# Shaping a minibinder against NusA

The target is the probable transcription termination protein NusA from Methanobacteriales, or possibly one domain of it. Its site lies mainly near the start of the chain, across a helix, the flanking loops and a strand.

Target sequence: MSIKFNSNEIRYIALFESMTGAMVKDCLVDEDHSKVTYVVKNGDMGLAIGKGGSTVNKVKRAVDKGVEIVEHSDDPTVFIKNLLAPAQLKSIKVLKKESGETIATVTADNTNKRIAIGKDGVNIERAKLLANRQHNISNIILK

Starting binder, 89 residues: MVAELVRRVRRFLRYVEQLESTPEIEAYKLYFELRLARADRVAGDPAASREVAEEILANLDGFMEVVGRDDPEVQEFEAIYERLKREFQ

A model of the two together, with the target as the first chain:
Amino acid sequence: MSIKFNSNEIRYIALFESMTGAMVKDCLVDEDHSKVTYVVKNGDMGLAIGKGGSTVNKVKRAVDKGVEIVEHSDDPTVFIKNLLAPAQLKSIKVLKKESGETIATVTADNTNKRIAIGKDGVNIERAKLLANRQHNISNIILK
Amino acid sequence: MVAELVRRVRRFLRYVEQLESTPEIEAYKLYFELRLARADRVAGDPAASREVAEEILANLDGFMEVVGRDDPEVQEFEAIYERLKREFQ
């Protein structure tokens, strides 16, 4: 099911797509941390980034916020890996519980756990929101 | 079904282009123009065509709101939108 965006999200999406040619599947605007995250269609990362980062740098200047780009995947394990980059993960297991709830368990060493969590937990909270919206994952547990 | 959706949204966009615009209207116009162009490019791929159509349908309600529901042309388009939405389900 496709997401209904508000007009602010539409503005960010339309600007990004017009500048890059990449299609956006989701957009998360975090005003508190002055960041916008674009979830781009699988295969569109090259368009989003551009040669030597030229395209994403143009977007960053135009948006005047921190820009984060994540590649979408129909495979929830691949999507979680993309959400937690650049953290190096040992394993990702997605499990549908008997309750019908789906959770992801991610294993990483302490250094990579800190990278995945991010300052003040901002990165792991972003990842949980997007994994939930795209794959109905209720929680991401770091072990 | 996707072809009719594309034709009807294009007609509506041509109408909206005649109106005094707002930043919200311009953002939606661009959003739909990009998806209409994609719909043309993927017309031979039923799965991709349906994906684009669903993205368009999910966001037309917000577009009609920012244009203004008191506009008779918006009201007419809303009836078309509701019919097309039912046909996609």

Nothing here is measured: all structures and outcomes come from computational prediction. Each round makes swaps in the template, the best binder so far, whose second and third helices face the target.

## Round 1

What happens with Y to F at position 31 and R to T at position 35?

The pair is expected to hurt badly. On the binder's second helix, F31 still rests against target I10 and I13, but T35 loses arginine's salt bridge to target E17 and its contact with M23. The broken bridge is a plausible cause, though the missing tyrosine hydroxyl may also matter.

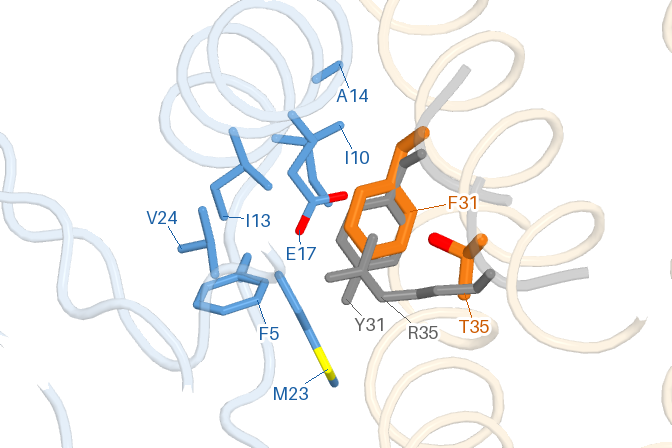
Y to F at position 31 and R to T at position 35 near target I10, I13 and E17, with old side chains gray, new ones orange and target residues blue. In every panel, a dashed line is a polar contact in that particular model; the text goes by what most predictions agree on, which may be fewer bonds.

## Round 2

How does the binder fare with L to F at position 30 and E to N at position 55?

These swaps are predicted to be harmless, but are not kept. F30 adds target E17 to leucine's contacts with A14 and S18, while N55, on the third helix, hydrogen-bonds to target S2. Extra contacts need not improve a design.

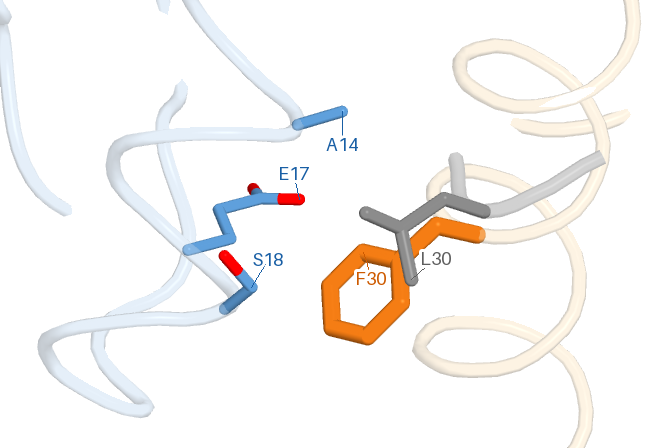
L to F at position 30, beside target A14, E17 and S18.

## Round 3

What about Y to M at position 28 with L to E at position 34?

This variant is predicted to bind worse. On the second helix, M28 keeps target I10 but loses S7. E34 only grazes target E17, where leucine sits snugly, and the two acids may repel.

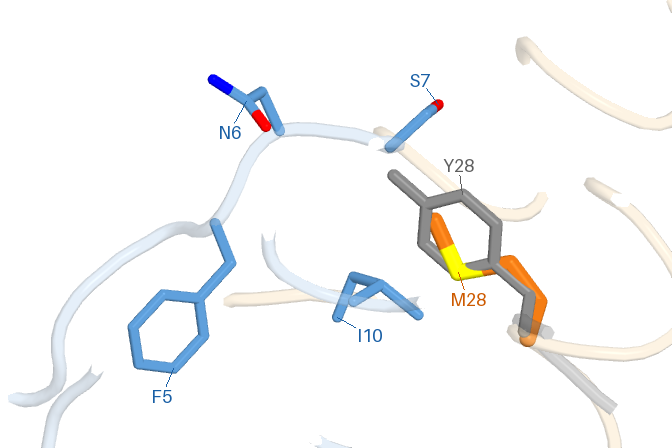
Y to M at position 28, near target S7 and I10.

## Round 4

What follows from E to F at position 51 and D to N at position 61?

Together they are predicted to destabilize the complex. The third helix gives up its salt bridges from E51 to target K25 and from D61 to target K4. Neutral replacements apparently offer those lysines little.

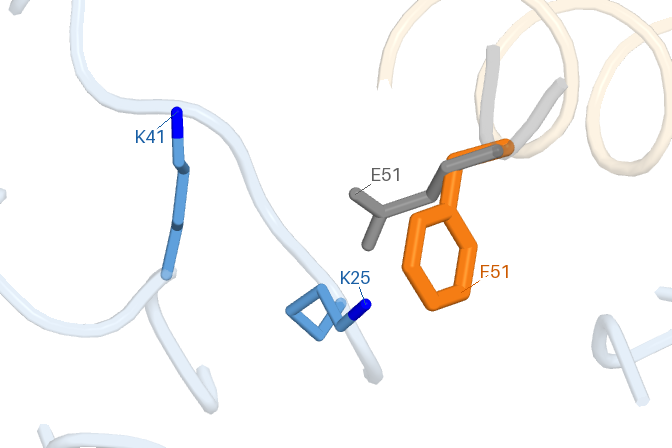
E to F at position 51, with target K25 and K41.

## Round 5

Where do E to S at position 54 and E to K at position 55 lead?

The result is expected to be a weaker binder. Both new residues hydrogen-bond to target S2, which the glutamates only brush. However, K55 brings positive charge near target K25, and repulsion may outweigh those bonds.

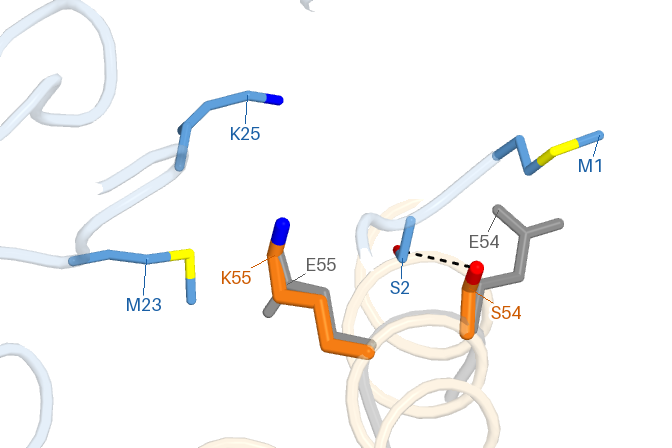
E to S at position 54 and E to K at position 55, near target S2 and K25.

## Round 6

What comes of R to H at position 35 and R to A at position 38?

The combination is predicted to be harmful. H35 trades the salt bridge with target E17 for a hydrogen bond, probably a poor exchange because histidine is mostly neutral. A38, further along the second helix, retains target M23 but no longer reaches K41.

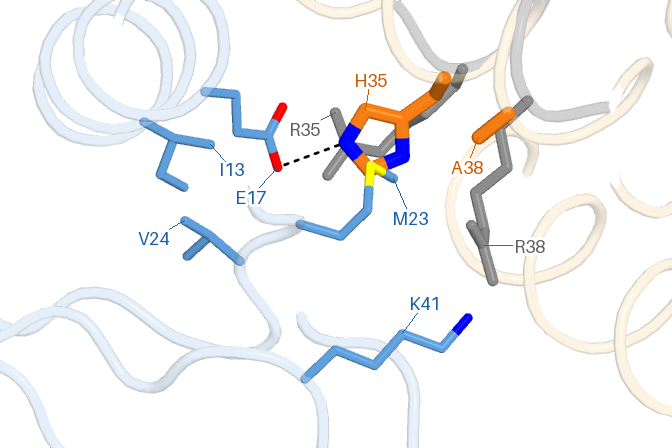
R to H at position 35 and R to A at position 38, with target E17, M23 and K41.

## Round 7

How about R to L at position 38 and N to P at position 59?

These swaps are expected to hurt. L38 keeps target M23 and leaves K41. P59 touches target I10 but cannot reproduce asparagine's hydrogen bonds to the backbone of I3 and F5. Proline may also strain the third helix.

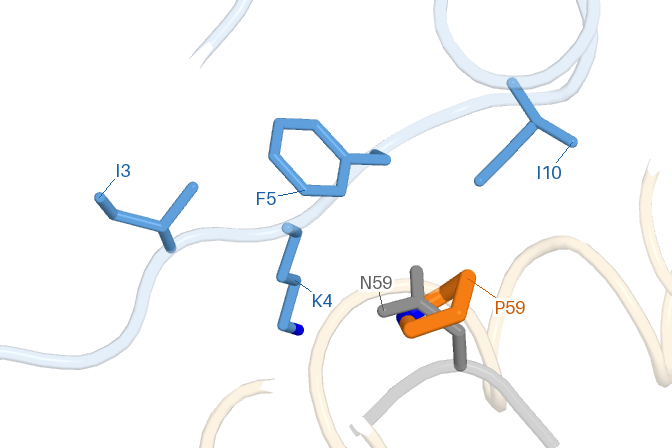
N to P at position 59, beside target I3, F5 and I10.

## Round 8

What do Y to L at position 28 and D to E at position 61 do?

The design is predicted to bind worse. E61 preserves the salt bridge to target K4, whereas L28 holds target I10 but loses S7. Binder A27 also slips off I10. Suspicion therefore falls on removing the tyrosine.

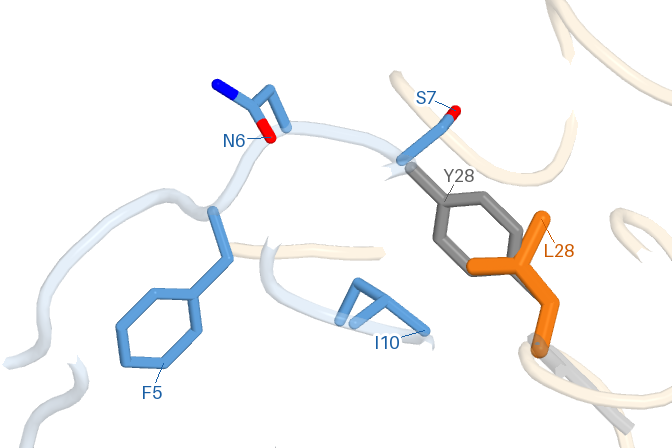
Y to L at position 28, near target S7 and I10.

## Round 9

What is the effect of Y to I at position 31 with R to H at position 35?

A far weaker binder is expected. The template's Y31 covers target I10 and I13, and its R35 pairs with target E17. The variant cannot be placed reliably, so there are no new contacts to interpret.

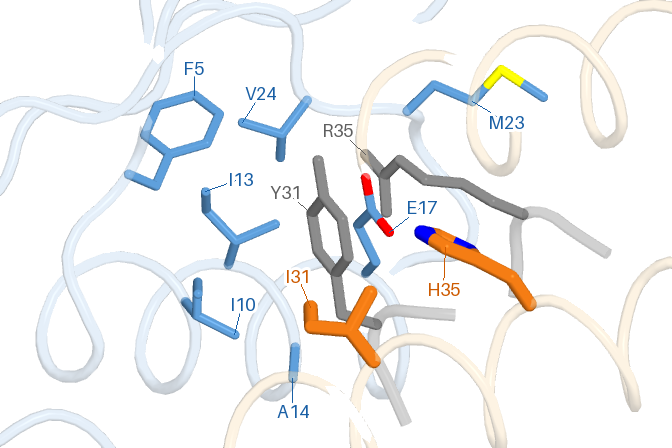
Y to I at position 31 and R to H at position 35, with target I10, I13 and E17.

## Round 10

What happens with L to K at position 34 and E to D at position 54?

This pair is expected to help, and both swaps enter the template. K34 keeps leucine's contact with target E17, reaches M23 and hydrogen-bonds to the backbone of G21. D54 still only skims target S2, so the long, positive lysine seems the likelier contributor. Elsewhere, binder Y31 gains target F5, and binder E55 forms a salt bridge with target K25.

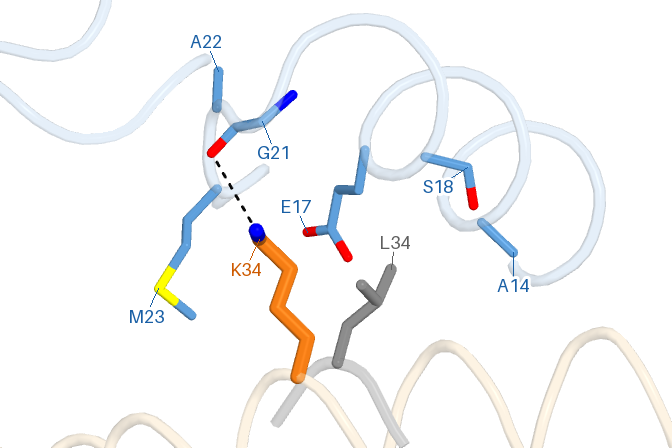
L to K at position 34, beside target E17, G21 and M23.

## Round 11

How does the template respond to D to E at position 61 and V to I at position 66?

Predicted binding is about the same, so neither swap is kept. Either acid at 61 pairs with target K4. The larger I66, on the third helix, settles against target S7 without evident benefit.

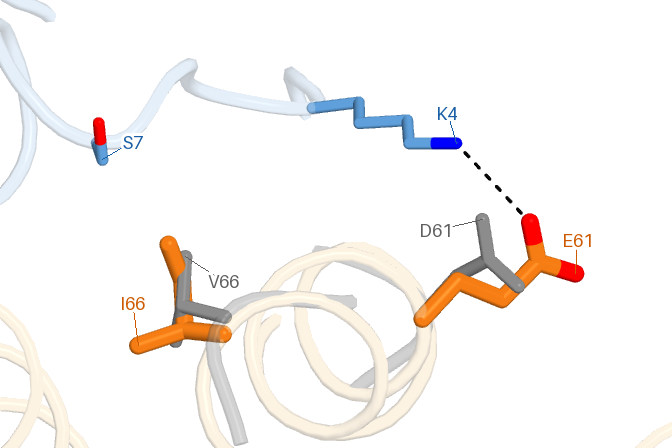
D to E at position 61 and V to I at position 66, with target K4 and S7.

## Round 12

What about E to R at both positions 24 and 55?

The swaps are predicted to destabilize the complex. R24, on the second helix, still touches target S7 but sits near R11. R55 hydrogen-bonds to the backbone of target K25 but forfeits the salt bridge. Both arginines face positive charges, which probably repel them.

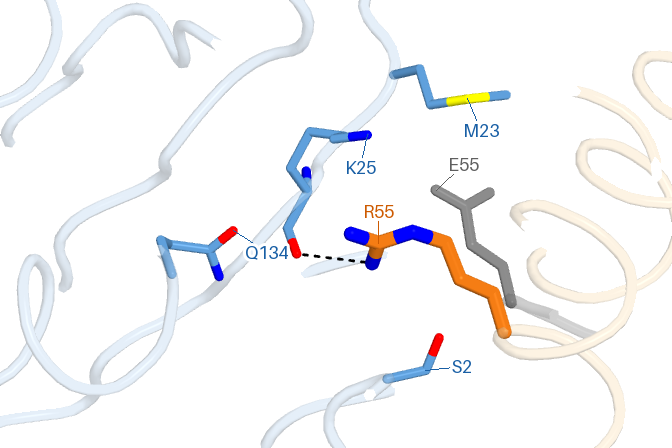
E to R at position 55, near target S2 and K25.

## Round 13

Where do K to R at position 34 and R to Q at position 38 lead?

They are predicted to be harmless, and the template stands. R34 exchanges the bond to target G21 for a salt bridge and a backbone hydrogen bond with E17. Q38 retains target M23 while removing positive charge near K41. Position 34 seems to accept either long, basic residue.

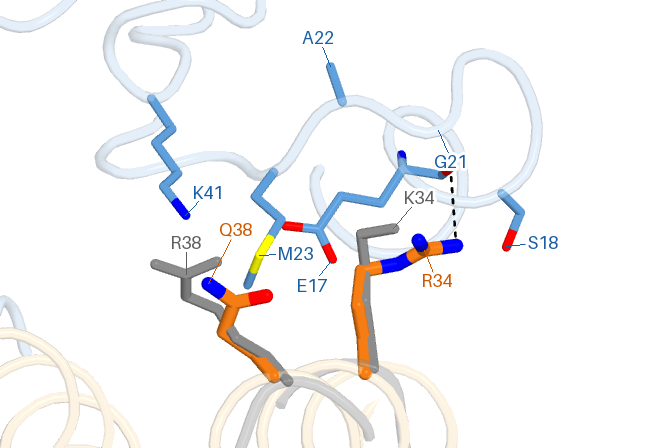
K to R at position 34 and R to Q at position 38, with target E17, G21, M23 and K41.

## Round 14

What follows from A to L at position 27 and E to Q at position 55?

Weaker binding is predicted. On the second helix, L27 keeps target R11 but trades I10 for A14, which binder L30 loses, perhaps through crowding. Q55 keeps a backbone hydrogen bond with target S2 but lacks the charge to pair with K25.

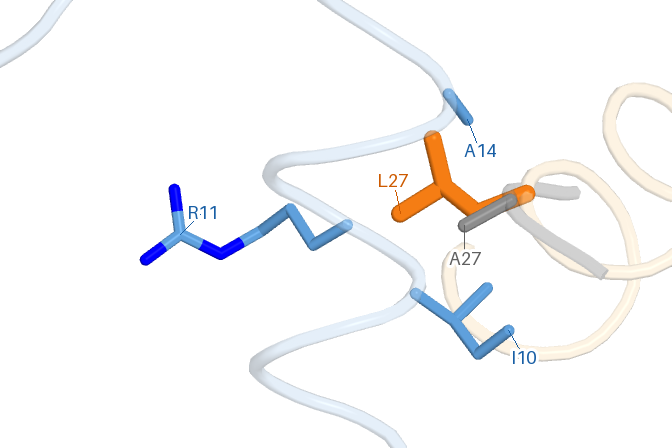
A to L at position 27, beside target I10, R11 and A14.

## Round 15

How does the binder fare with Y to V at position 28 and Y to L at position 31?

It is predicted to bind far worse, and it shifts on the target. V28 loses target S7, while L31 leaves target F5 and I10 to lie against I13 and A14. The aromatic rings may be what seats this helix.

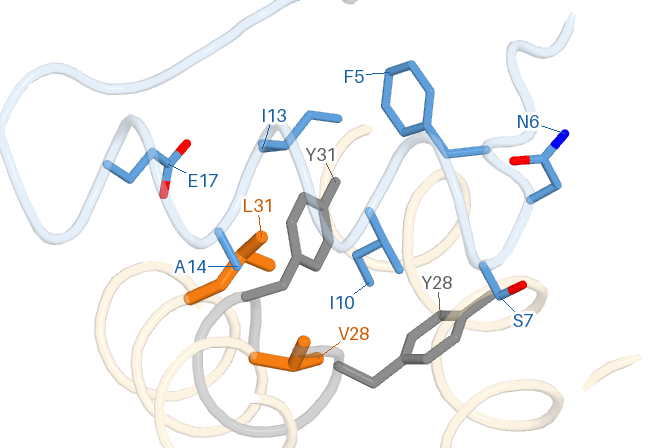
Y to V at position 28 and Y to L at position 31, near target S7, I10 and I13.

## Round 16

What comes of A to K at position 27 and R to H at position 35?

The pair is predicted to be very harmful, and no dependable bound arrangement emerges. In the template, A27 tucks against target I10 and R11, while R35 bonds to target E17 and the backbone of V24. Lysine may crowd or repel R11, but that is conjecture.

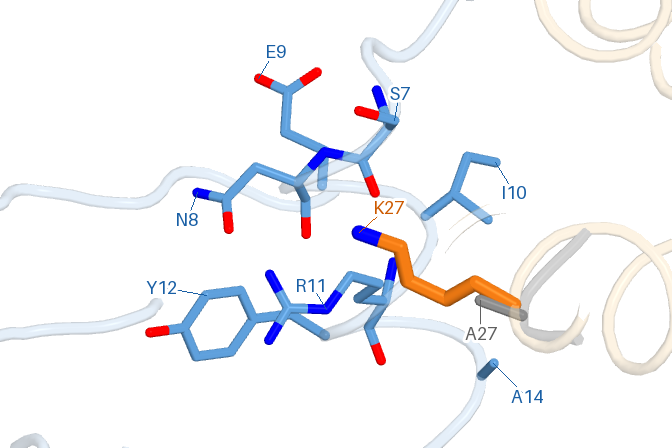
A to K at position 27, overlaid on the template's pose near target I10 and R11.

## Round 17

What do L to I at position 30 and E to K at position 55 do?

They are expected to hurt. I30 preserves the contact with target A14, but K55 loses the bond to target S2 and confronts K25 with a like charge. The charge reversal is the likelier cause.

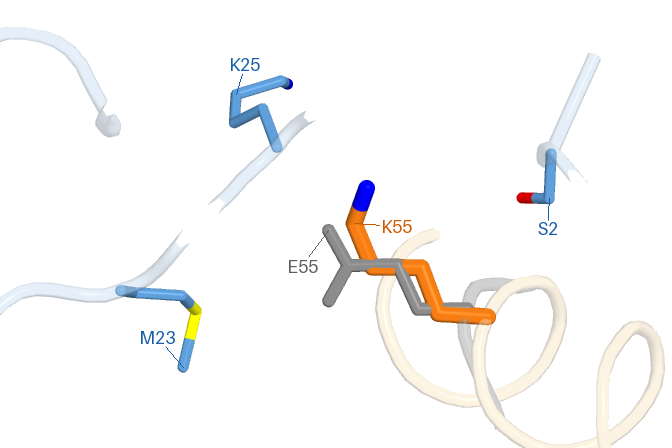
E to K at position 55, with target S2 and K25.

## Round 18

What is the effect of Y to D at position 31 and E to R at position 51?

This variant is expected to be a much weaker binder, and its placement is too uncertain to show contacts. Judging from the template, D31 would bring charge to target I10 and I13, both hydrophobic, and R51 would end the salt bridge with target K25.

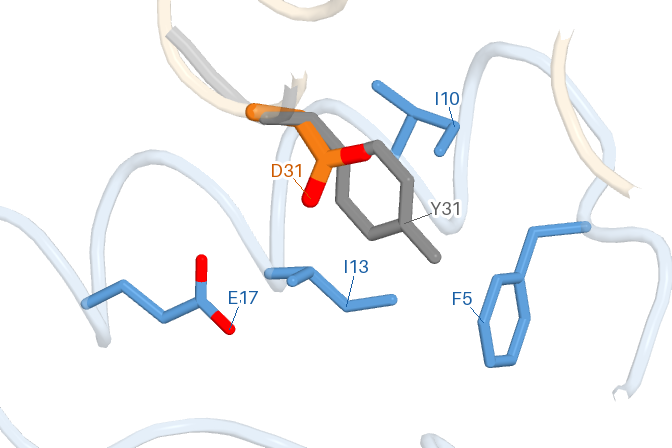
Y to D at position 31, overlaid on the template's pose near target F5, I10 and I13.

## Round 19

How about R to E at position 8 and R to Y at position 38?

These swaps are predicted to stabilize the complex, and both are kept. Y38 lies against target M23 and K41 and hydrogen-bonds to that lysine, plausibly replacing repulsion with attraction. Binder E51 now sits near the like-charged target D74, apparently tolerably. Position 8, on the first helix, makes no lasting contact either way, though an indirect contribution is possible.

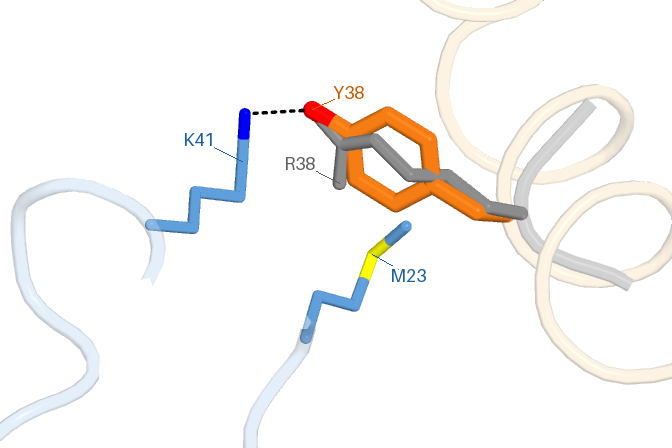
R to Y at position 38, beside target M23 and K41.

## What this target wants

The best design comes from round 19 and carries E8, K34, Y38 and D54. It is predicted to bind far better than the start, with a confidently modelled interface.

Final sequence: MVAELVREVRRFLRYVEQLESTPEIEAYKLYFEKRLAYADRVAGDPAASREVADEILANLDGFMEVVGRDDPEVQEFEAIYERLKREFQ

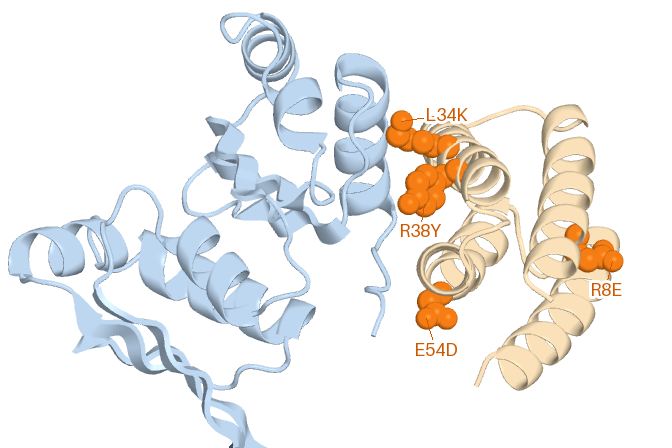
The final complex, with the target pale blue, the binder pale orange and side chains that differ from the start as orange spheres.

Because the swaps come in pairs, preferences at single positions are inferences. On the binder's second helix, the predictions favor a small A27 and tyrosines at 28 and 31 over the target's hydrophobic patch around I10. They also favor R35 opposite target E17, a long basic residue at 34, and tyrosine at 38 against target M23 and K41.

On the third helix, they favor acids at 51 and 55 facing target K25, although N55 is tolerated in the starting design. Either acid suits position 61 beside target K4, and N59 supplies hydrogen bonds to the target's backbone.

The predictions argue against replacing binder Y28, Y31 or R35, enlarging A27, putting proline at 59, or placing positive charge at 24, 51 or 55, where the target already carries its own.